Minibinder mutations against an L,D-transpeptidase-like protein

The target, an L,D-transpeptidase-like protein from Pseudomonadota (possibly a single domain of it): MAKRIVVSLKDQQLVAYEGTKKAFTFDCMTGDADHPTDKGVFYIIWKSKNHVSKAYGVKMHFALFFTTDGKAIHQYHAPGFHVTRSLKKNASDWFGSHGCVRLQEEDAKRIYKWAQVKTSVTVI

The starting design, an 80-residue helical minibinder: DEEEEELEGLSEAQLVRRLRRAIIEAAKLPKKNRARLIRRIKRLIKRLPGEVISEVNNEAVKKNGVSPEDFMWIMGQALQ

This is the structural model for those sequences.
């Protein structure tokens, strides 16, 4: 069955499908007005359990990259005060997902295991 | 069309070798010069399962030194 991911910006939800059947429904955090998660049809390009994003200055866990500029579905992590505070120049990068789709740890692990390169990601 | 016919007779192992080579070669070129290789990559990935493509992708980045940035750009263009 074809695997598809649909991210609803309005609902802040990610739904994984196998054909027409819903496999998962997860709450997510997407980008804000300054760094939006772009609408469109994308595909999982690369999977990495542990990735250091030079562009965003953060570690990404269970990352499913779906844009050419390195936006991903990955584990949400709020590691501490200094991380969230450090972003006033880039403050929206820590409060807003910087265009990434962030999931809590358990959900990120499940979608990471389930998804493959070429799985579609539709952002609506 | 001629590239499609050339690929139809290839084994999975042959497709994998061609995909790896095409990714590595595309990464050596400026973005403006990658179009032919991206078309070839697109055709190759259509014939391969996602888990096989993931193995080639990891080898290109880990073993062959393709930067993650170049890799994501190349594969992202090929998947469109």
């Amino acid at each position: 069955m074809a695997k598809r991911i649909v991210v609803s910006l309005k609902d802040q939800q990610l739904v994984a499908y196998e054909g027409t059947k819903k496999a998962f429904t997860f709450d997510c955090m997407t980008g804000d007005a300054d760094h939006p998660t772009d609408k469109g049809v994308f595909y999982i390009i690369w999977k990495s359990k542990n990735h250091v994003s030079k562009a965003y200055g953060v570690k990404m866990h269970f990352a499913l990259f779906f844009t050419t500029d390195g936006k991903a579905i990955h584990q949400y992590h709020a590691p501490g005060f200094h991380v969230t505070r450090s972003l006033k120049k880039n403050a929206s990068d820590w409060f807003g997902s910087h265009g990434c789709v962030r999931l809590q740890e358990e959900d990120a692990k499940r979608i990471y295991k389930w998804a493959q390169v070429k799985t579609s990601v539709t952002v609506i | 069309d001629e590239e499609e016919e050339e690929l139809e007779g290839l084994s999975e192992a042959q497709l994998v070798r061609r995909l790896r080579r095409a990714i590595i070669e595309a990464a050596k070129l400026p973005k403006k010069n990658r179009a032919r290789l991206i078309r070839r990559i697109k055709r190759l990935i259509k014939r391969l399962p996602g888990e096989v493509i993931s193995e080639v992708n990891n080898e290109a980045v880990k073993k062959n030194g393709v930067s993650p940035e170049d890799f994501m750009w190349i594969m992202g263009q090929a998947l469109q």

The site on the target consists of strand residues Y43, I44, I45, W46, K47, H51, F65 and K118, together with loop residues T67, T68, G70, Q116 and V117. In the starting design, helix 5 of the binder lays P68, F71, M72, M75 and L79 across this surface, from target H51 and W46 to target Y43 and K118. On helix 4, binder N57 hydrogen bonds to the backbone of target I45, N58 hydrogen bonds to target W46, V61 rests against that same tryptophan, and I53 meets target V117 and K118. The backbones of binder I45 (helix 3) and L48 (the following loop) hydrogen bond to target K118.

None of these binders has been made or assayed, so every structure and binding effect here is a prediction. Mutations are always in the binder, and each variant is compared with the parent sequence, meaning the best design up to that point.

The first variant, N58V in helix 4, is expected to hurt binding. The asparagine hydrogen bonds to target W46, whereas the valine keeps no lasting contact with the target. Binder M72 picks up a contact with target I45, but this does not make up the difference. Valine has no polar side-chain atoms, so the lost hydrogen bond is the likely cost, and the starting design remains the parent.

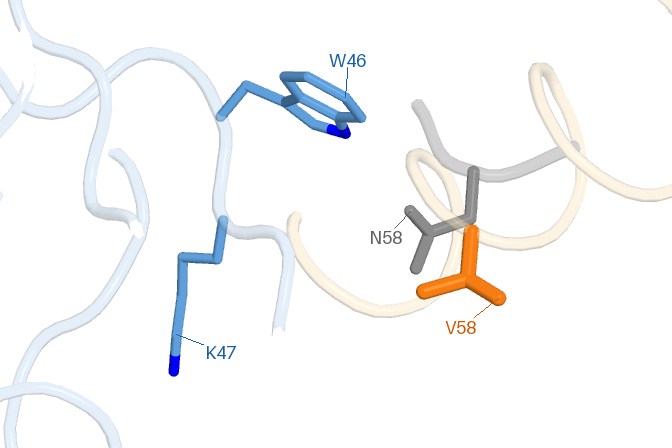
Binder N58V near target W46 and K47, with the old side chain in gray, the new one in orange and the target's residues in blue. Here and below, any dashes link polar atoms that lie close in one sampled model; only those that persist from model to model count as bonds in the text.

M72I, in helix 5, is computed to be favorable. The methionine lies against target W46, F65 and G70; the isoleucine keeps both aromatic neighbors and trades target G70 for T68. Isoleucine is just as nonpolar but shorter and less flexible, so it may fill the space beside these rings with less loss of freedom. M72I enters the parent sequence.

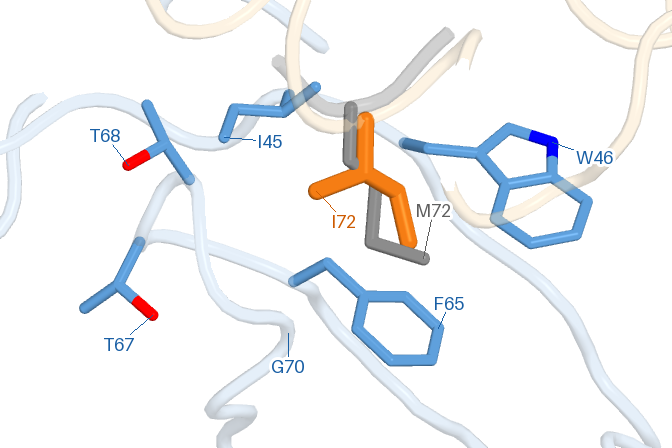
Binder M72I with target I45, W46, F65, T67, T68 and G70.

Combining N57D in helix 4 with L79K in helix 5 is expected to hurt badly. In the parent, N57 hydrogen bonds to the backbone of target I45, and L79 sits against target Y43 and I45. The variant cannot be placed on the target with confidence, so its new contacts are unknown. Aspartate lacks the amide that lets asparagine donate a hydrogen bond, and lysine brings a charge to a nonpolar patch. Either could be responsible, and neither is kept.

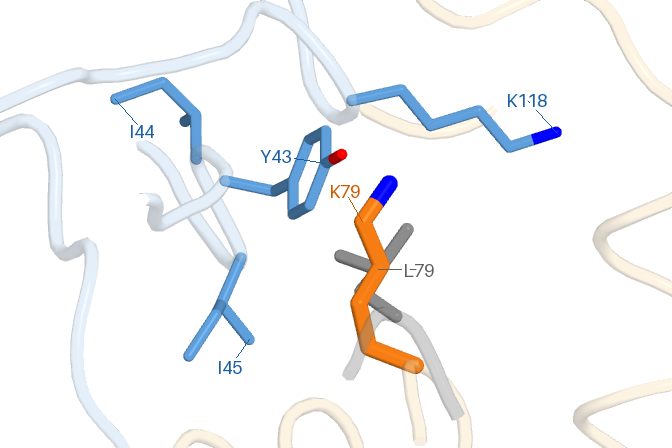
Binder L79K, one of the two mutations in this variant, with target Y43, I44, I45 and K118.

Q77K, also in helix 5, is expected to help. The glutamine only grazes target T68, while the lysine settles against it. A lysine has a long hydrocarbon stem, which can plausibly lie along a threonine while the charged tip stays in water. The parent sequence now carries M72I and Q77K.

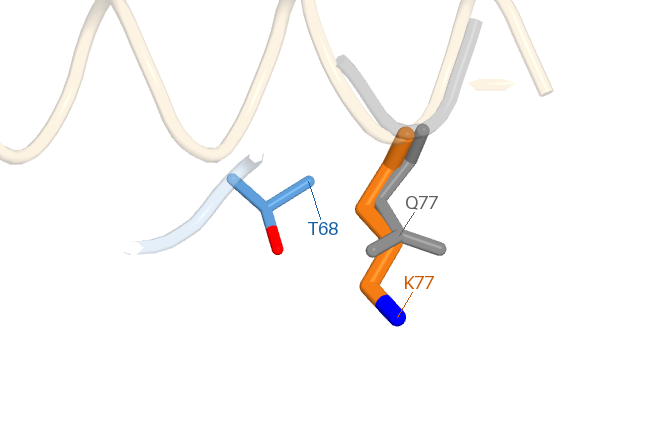
Binder Q77K beside target T68.

N58V comes up again on this updated parent and is computed to be unfavorable. As before, the hydrogen bond to target W46 disappears and the valine finds no stable partner. Binder N57 now leans on target W46 and binder M75 on target I45, yet the variant still falls short. The same result in two backgrounds strengthens the inference that the hydrogen bond matters, and N58 stays.

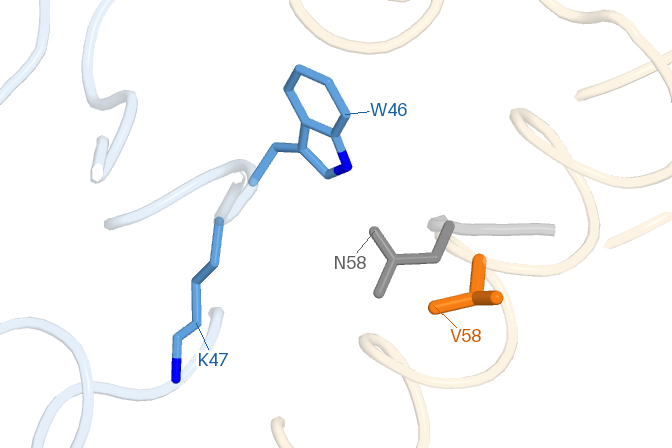
Binder N58V on the updated parent, with target W46 and K47.

The helix 4 pair G50D and N57E is computed to be strongly unfavorable. In the parent, G50 has only slight contact with target V117 and K118, and N57 bonds to the backbone of target I45. No reliable bound arrangement emerges for the variant. Glutamate is longer than asparagine and, like aspartate, normally cannot donate a hydrogen bond. Both variants with an acid at position 57 thus lose a well-defined complex, which suggests that the amide is important, although each has a second mutation that could be to blame. The pair is dropped.

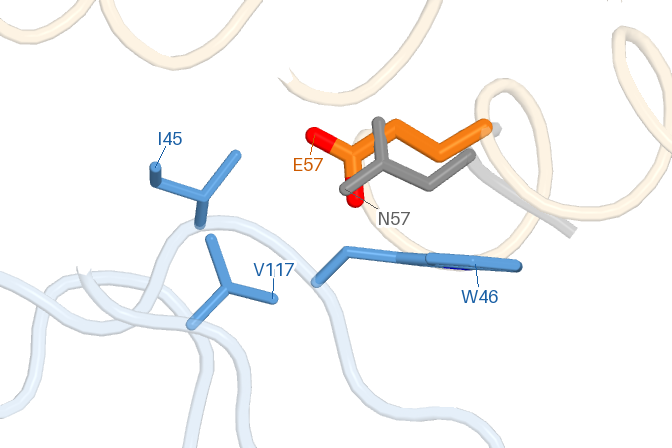
Binder N57E, one of the two mutations in this variant, with target I45, W46 and V117.

With F71W in helix 5, the computed effect is unfavorable. Phenylalanine and tryptophan both rest against target W46, and binder N57 gains a contact with that residue as well. The contacts therefore do not explain the decline. The larger ring may simply be harder to accommodate here, and the parent is unchanged.

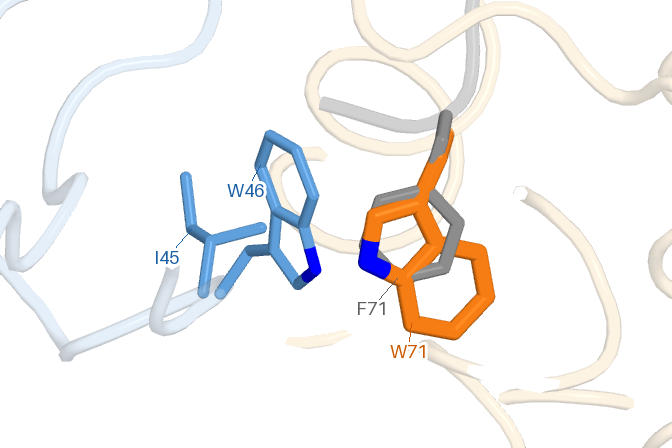
Binder F71W with target I45 and W46.

I72S is expected to hurt a great deal. The isoleucine fits against target W46, F65 and T68, but the serine merely brushes target I45, W46, T67 and T68 and no longer reaches F65. A new contact between binder M75 and target I45 does not compensate. Since methionine and isoleucine both fare much better, this position appears to need enough nonpolar bulk to fill the space by the aromatic rings. I72 is retained.

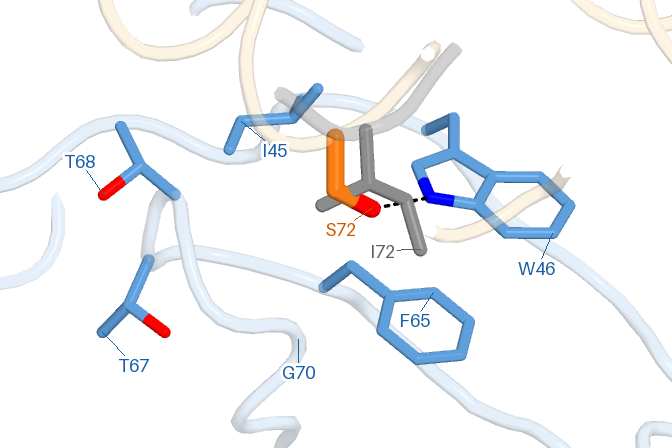
Binder I72S with target I45, W46, F65, T67, T68 and G70.

K31R, in a binder loop, is expected to make no appreciable difference. Neither the lysine nor the arginine has a persistent contact with the target. The swap preserves a positive charge away from the interface, which fits the neutral result, and it is not carried forward.

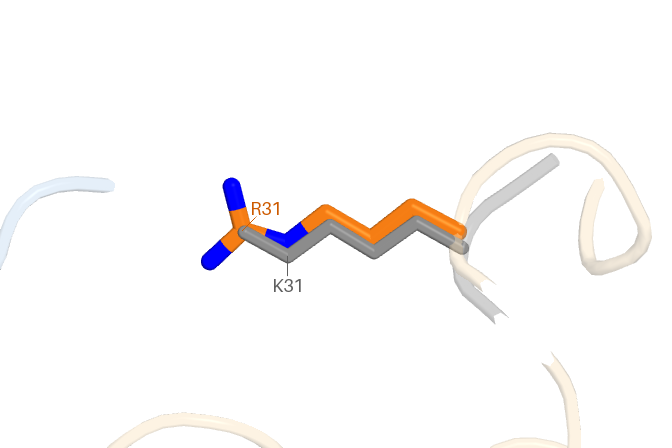
Binder K31R, with no target residue near enough to be drawn.

F71L is computed to be favorable. Leucine lies against target W46 just as phenylalanine does, and further along helix 5, binder L79 comes into contact with target K118. Taken with F71W, this suggests that position 71 does not need an aromatic ring, and that a smaller nonpolar side chain may let the helix seat better. F71L joins M72I and Q77K in the parent sequence.

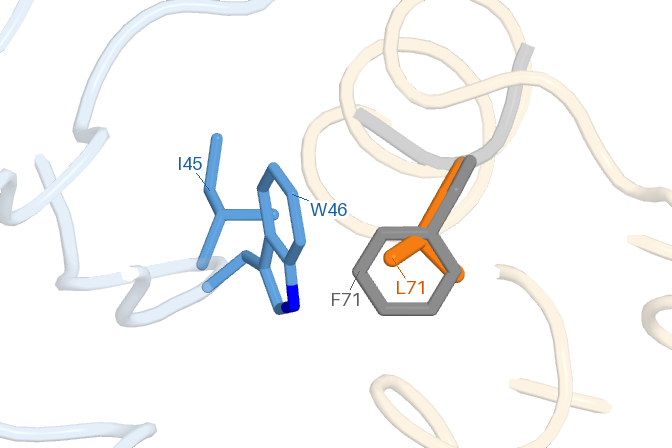
Binder F71L with target I45 and W46.

For N58D, the computed effect is about neutral. Aspartate keeps the hydrogen bond to target W46 that asparagine makes. The two side chains are similar in size, and each has an oxygen that can accept a bond from the tryptophan's ring NH. The contrast with valine suggests that this ability counts for more than the presence or absence of a charge. The parent keeps N58.

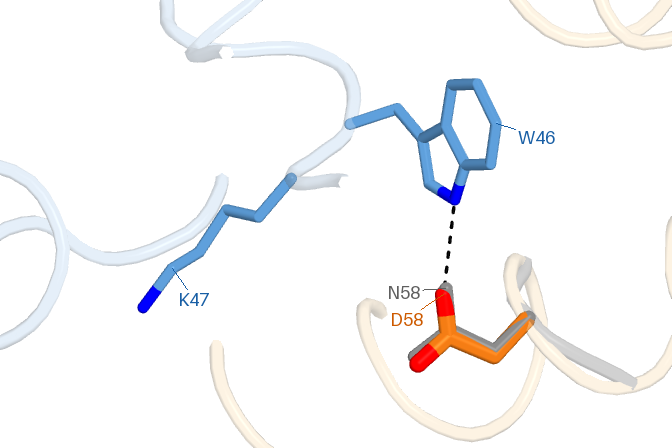
Binder N58D with target W46 and K47.

Together, N58M and L71I are expected to hurt severely. Methionine gives up the hydrogen bond to target W46 and only skims that residue, while isoleucine at 71 still sits against it. The disturbance spreads: binder N57 loses its bond to the backbone of target I45 and leans on W46 instead, and binder P68 comes away from target W46 and H51. The loss at position 58 agrees with the valine variants, but isoleucine's branching close to the backbone could also shift helix 5. The two effects cannot be separated, and both mutations are discarded.

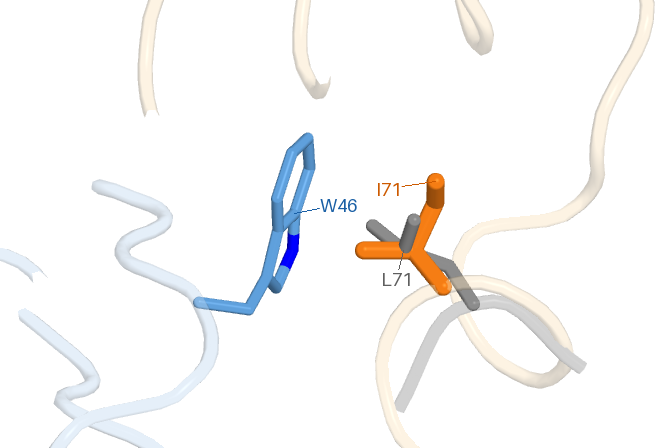
Binder L71I, one of the two mutations in this variant, beside target W46.

R21N in helix 2, paired with the loop mutation K31R, is computed to leave binding essentially unchanged. Neither position engages the target in a sustained way, before or after mutation. Removing the positive charge at position 21 seems to matter little at this remove from the site, and the parent stays as it is.

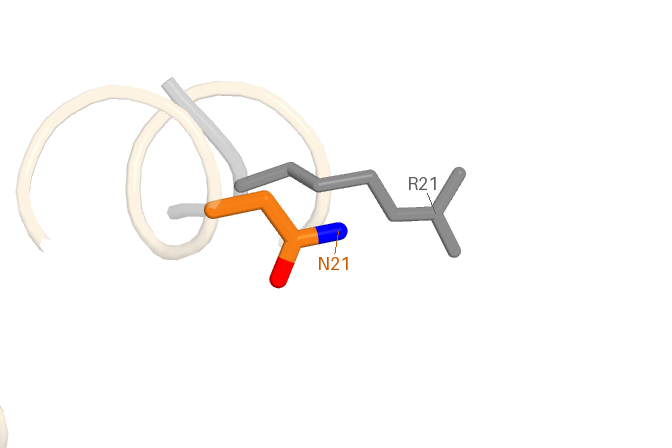
Binder R21N, one of the two mutations in this variant, with no target residue near enough to be drawn.

R43L in helix 3 and M75V in helix 5 are together expected to help. Binder position 43 makes no lasting target contact as either arginine or leucine. At position 75, the methionine has only marginal contact with target I45 in this parent, and the valine fits snugly against it. A compact branched side chain may suit that nonpolar strand residue, making M75V the more obvious explanation, but neither mutation appears alone and R43L could act through the binder's own fold. Both pass into the parent sequence.

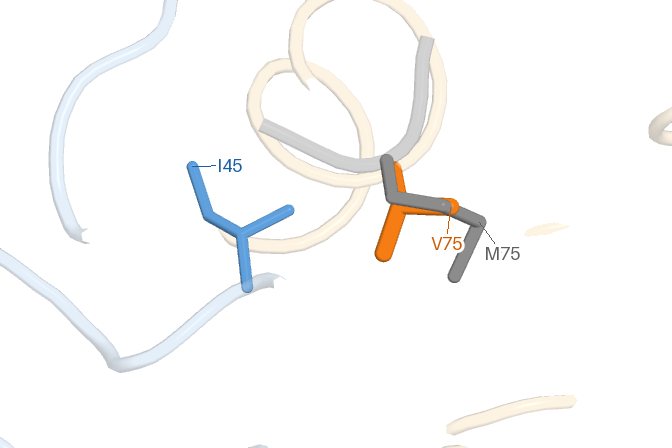
Binder M75V, one of the two mutations in this variant, beside target I45.

L48T, in the loop between helices 3 and 4, has little computed effect either way. Leucine and threonine both hydrogen bond to target K118 through their backbone. Main-chain atoms are unchanged by the mutation, which probably explains why the side chain can vary. L48 is left in place.

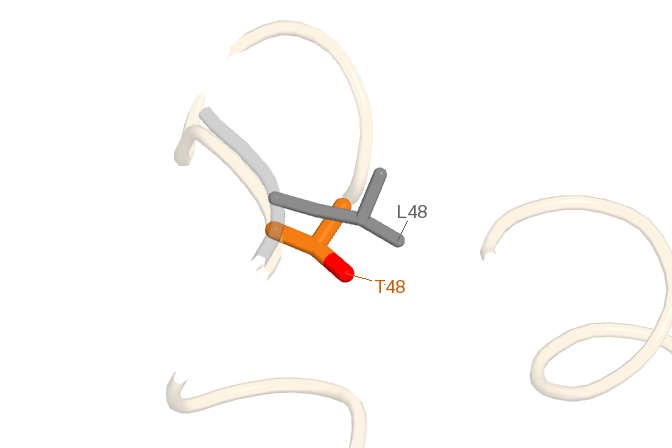
Binder L48T, with no target residue near enough to be drawn.

L79D is computed to be highly unfavorable. The leucine nestles among target Y43, I45 and K118, whereas the aspartate loses these contacts and only grazes target I44. A contact between binder E51 and target Q116 also disappears. The nearby target lysine does not rescue the acid, presumably because this spot calls for nonpolar surface more than for an opposite charge. That reading also fits the earlier variant containing L79K, and L79 is kept.

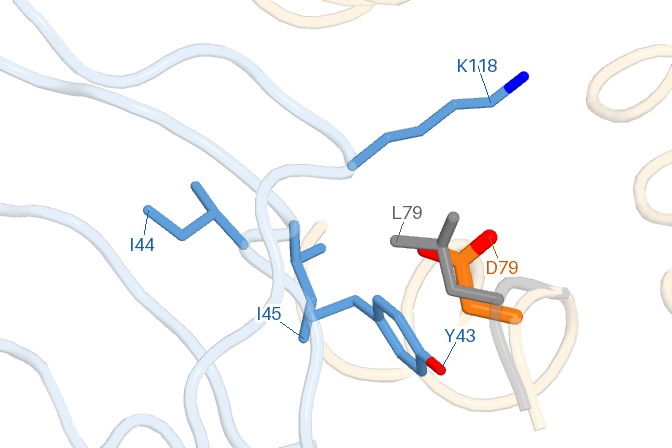
Binder L79D with target Y43, I44, I45 and K118.

The best design overall carries R43L, F71L, M72I, M75V and Q77K. It is predicted to be far better than the starting design, and its interface is modelled with confidence.

The final sequence: DEEEEELEGLSEAQLVRRLRRAIIEAAKLPKKNRARLIRRIKLLIKRLPGEVISEVNNEAVKKNGVSPEDLIWIVGKALQ

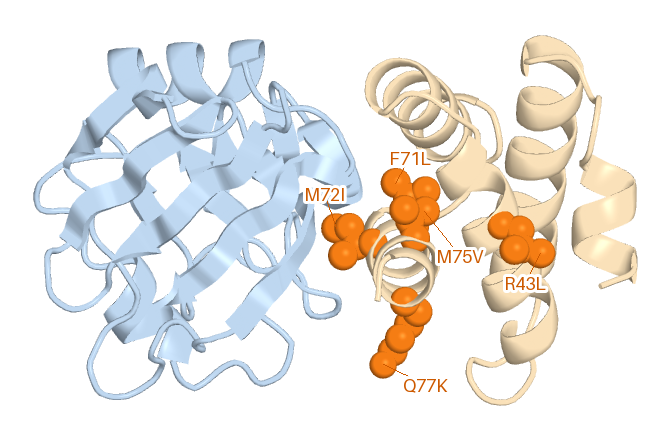
The whole final complex, with the target in pale blue, the binder in pale orange and the side chains that differ from the starting design as orange spheres.

For this target, the predictions favor a face of medium-sized aliphatic side chains on helix 5. Binder L71 and I72 meet target W46, with I72 also reaching target F65 and T68; V75 covers target I45; and L79 lies among target Y43, I45 and K118. Binder K77 adds a contact with target T68. Alongside this face, they favor a short hydrogen-bond acceptor at binder position 58, either asparagine or aspartate, directed at target W46. Asparagine at position 57, bonded to the backbone of target I45, also looks worth preserving, though it is never mutated alone.

The modelled interface is completed by binder V61 on target W46, P68 on target W46 and H51, I53 on target V117 and K118, a hydrogen bond from E51 to target Q116, and backbone bonds from binder I45 and L48 to target K118. The mutations tried at binder positions 21, 31 and 48 make little computed difference. The predictions argue against nonpolar residues at 58, a larger ring at 71, a small polar residue at 72 and aspartate at 79, and, less certainly, against an acid at 57 or lysine at 79.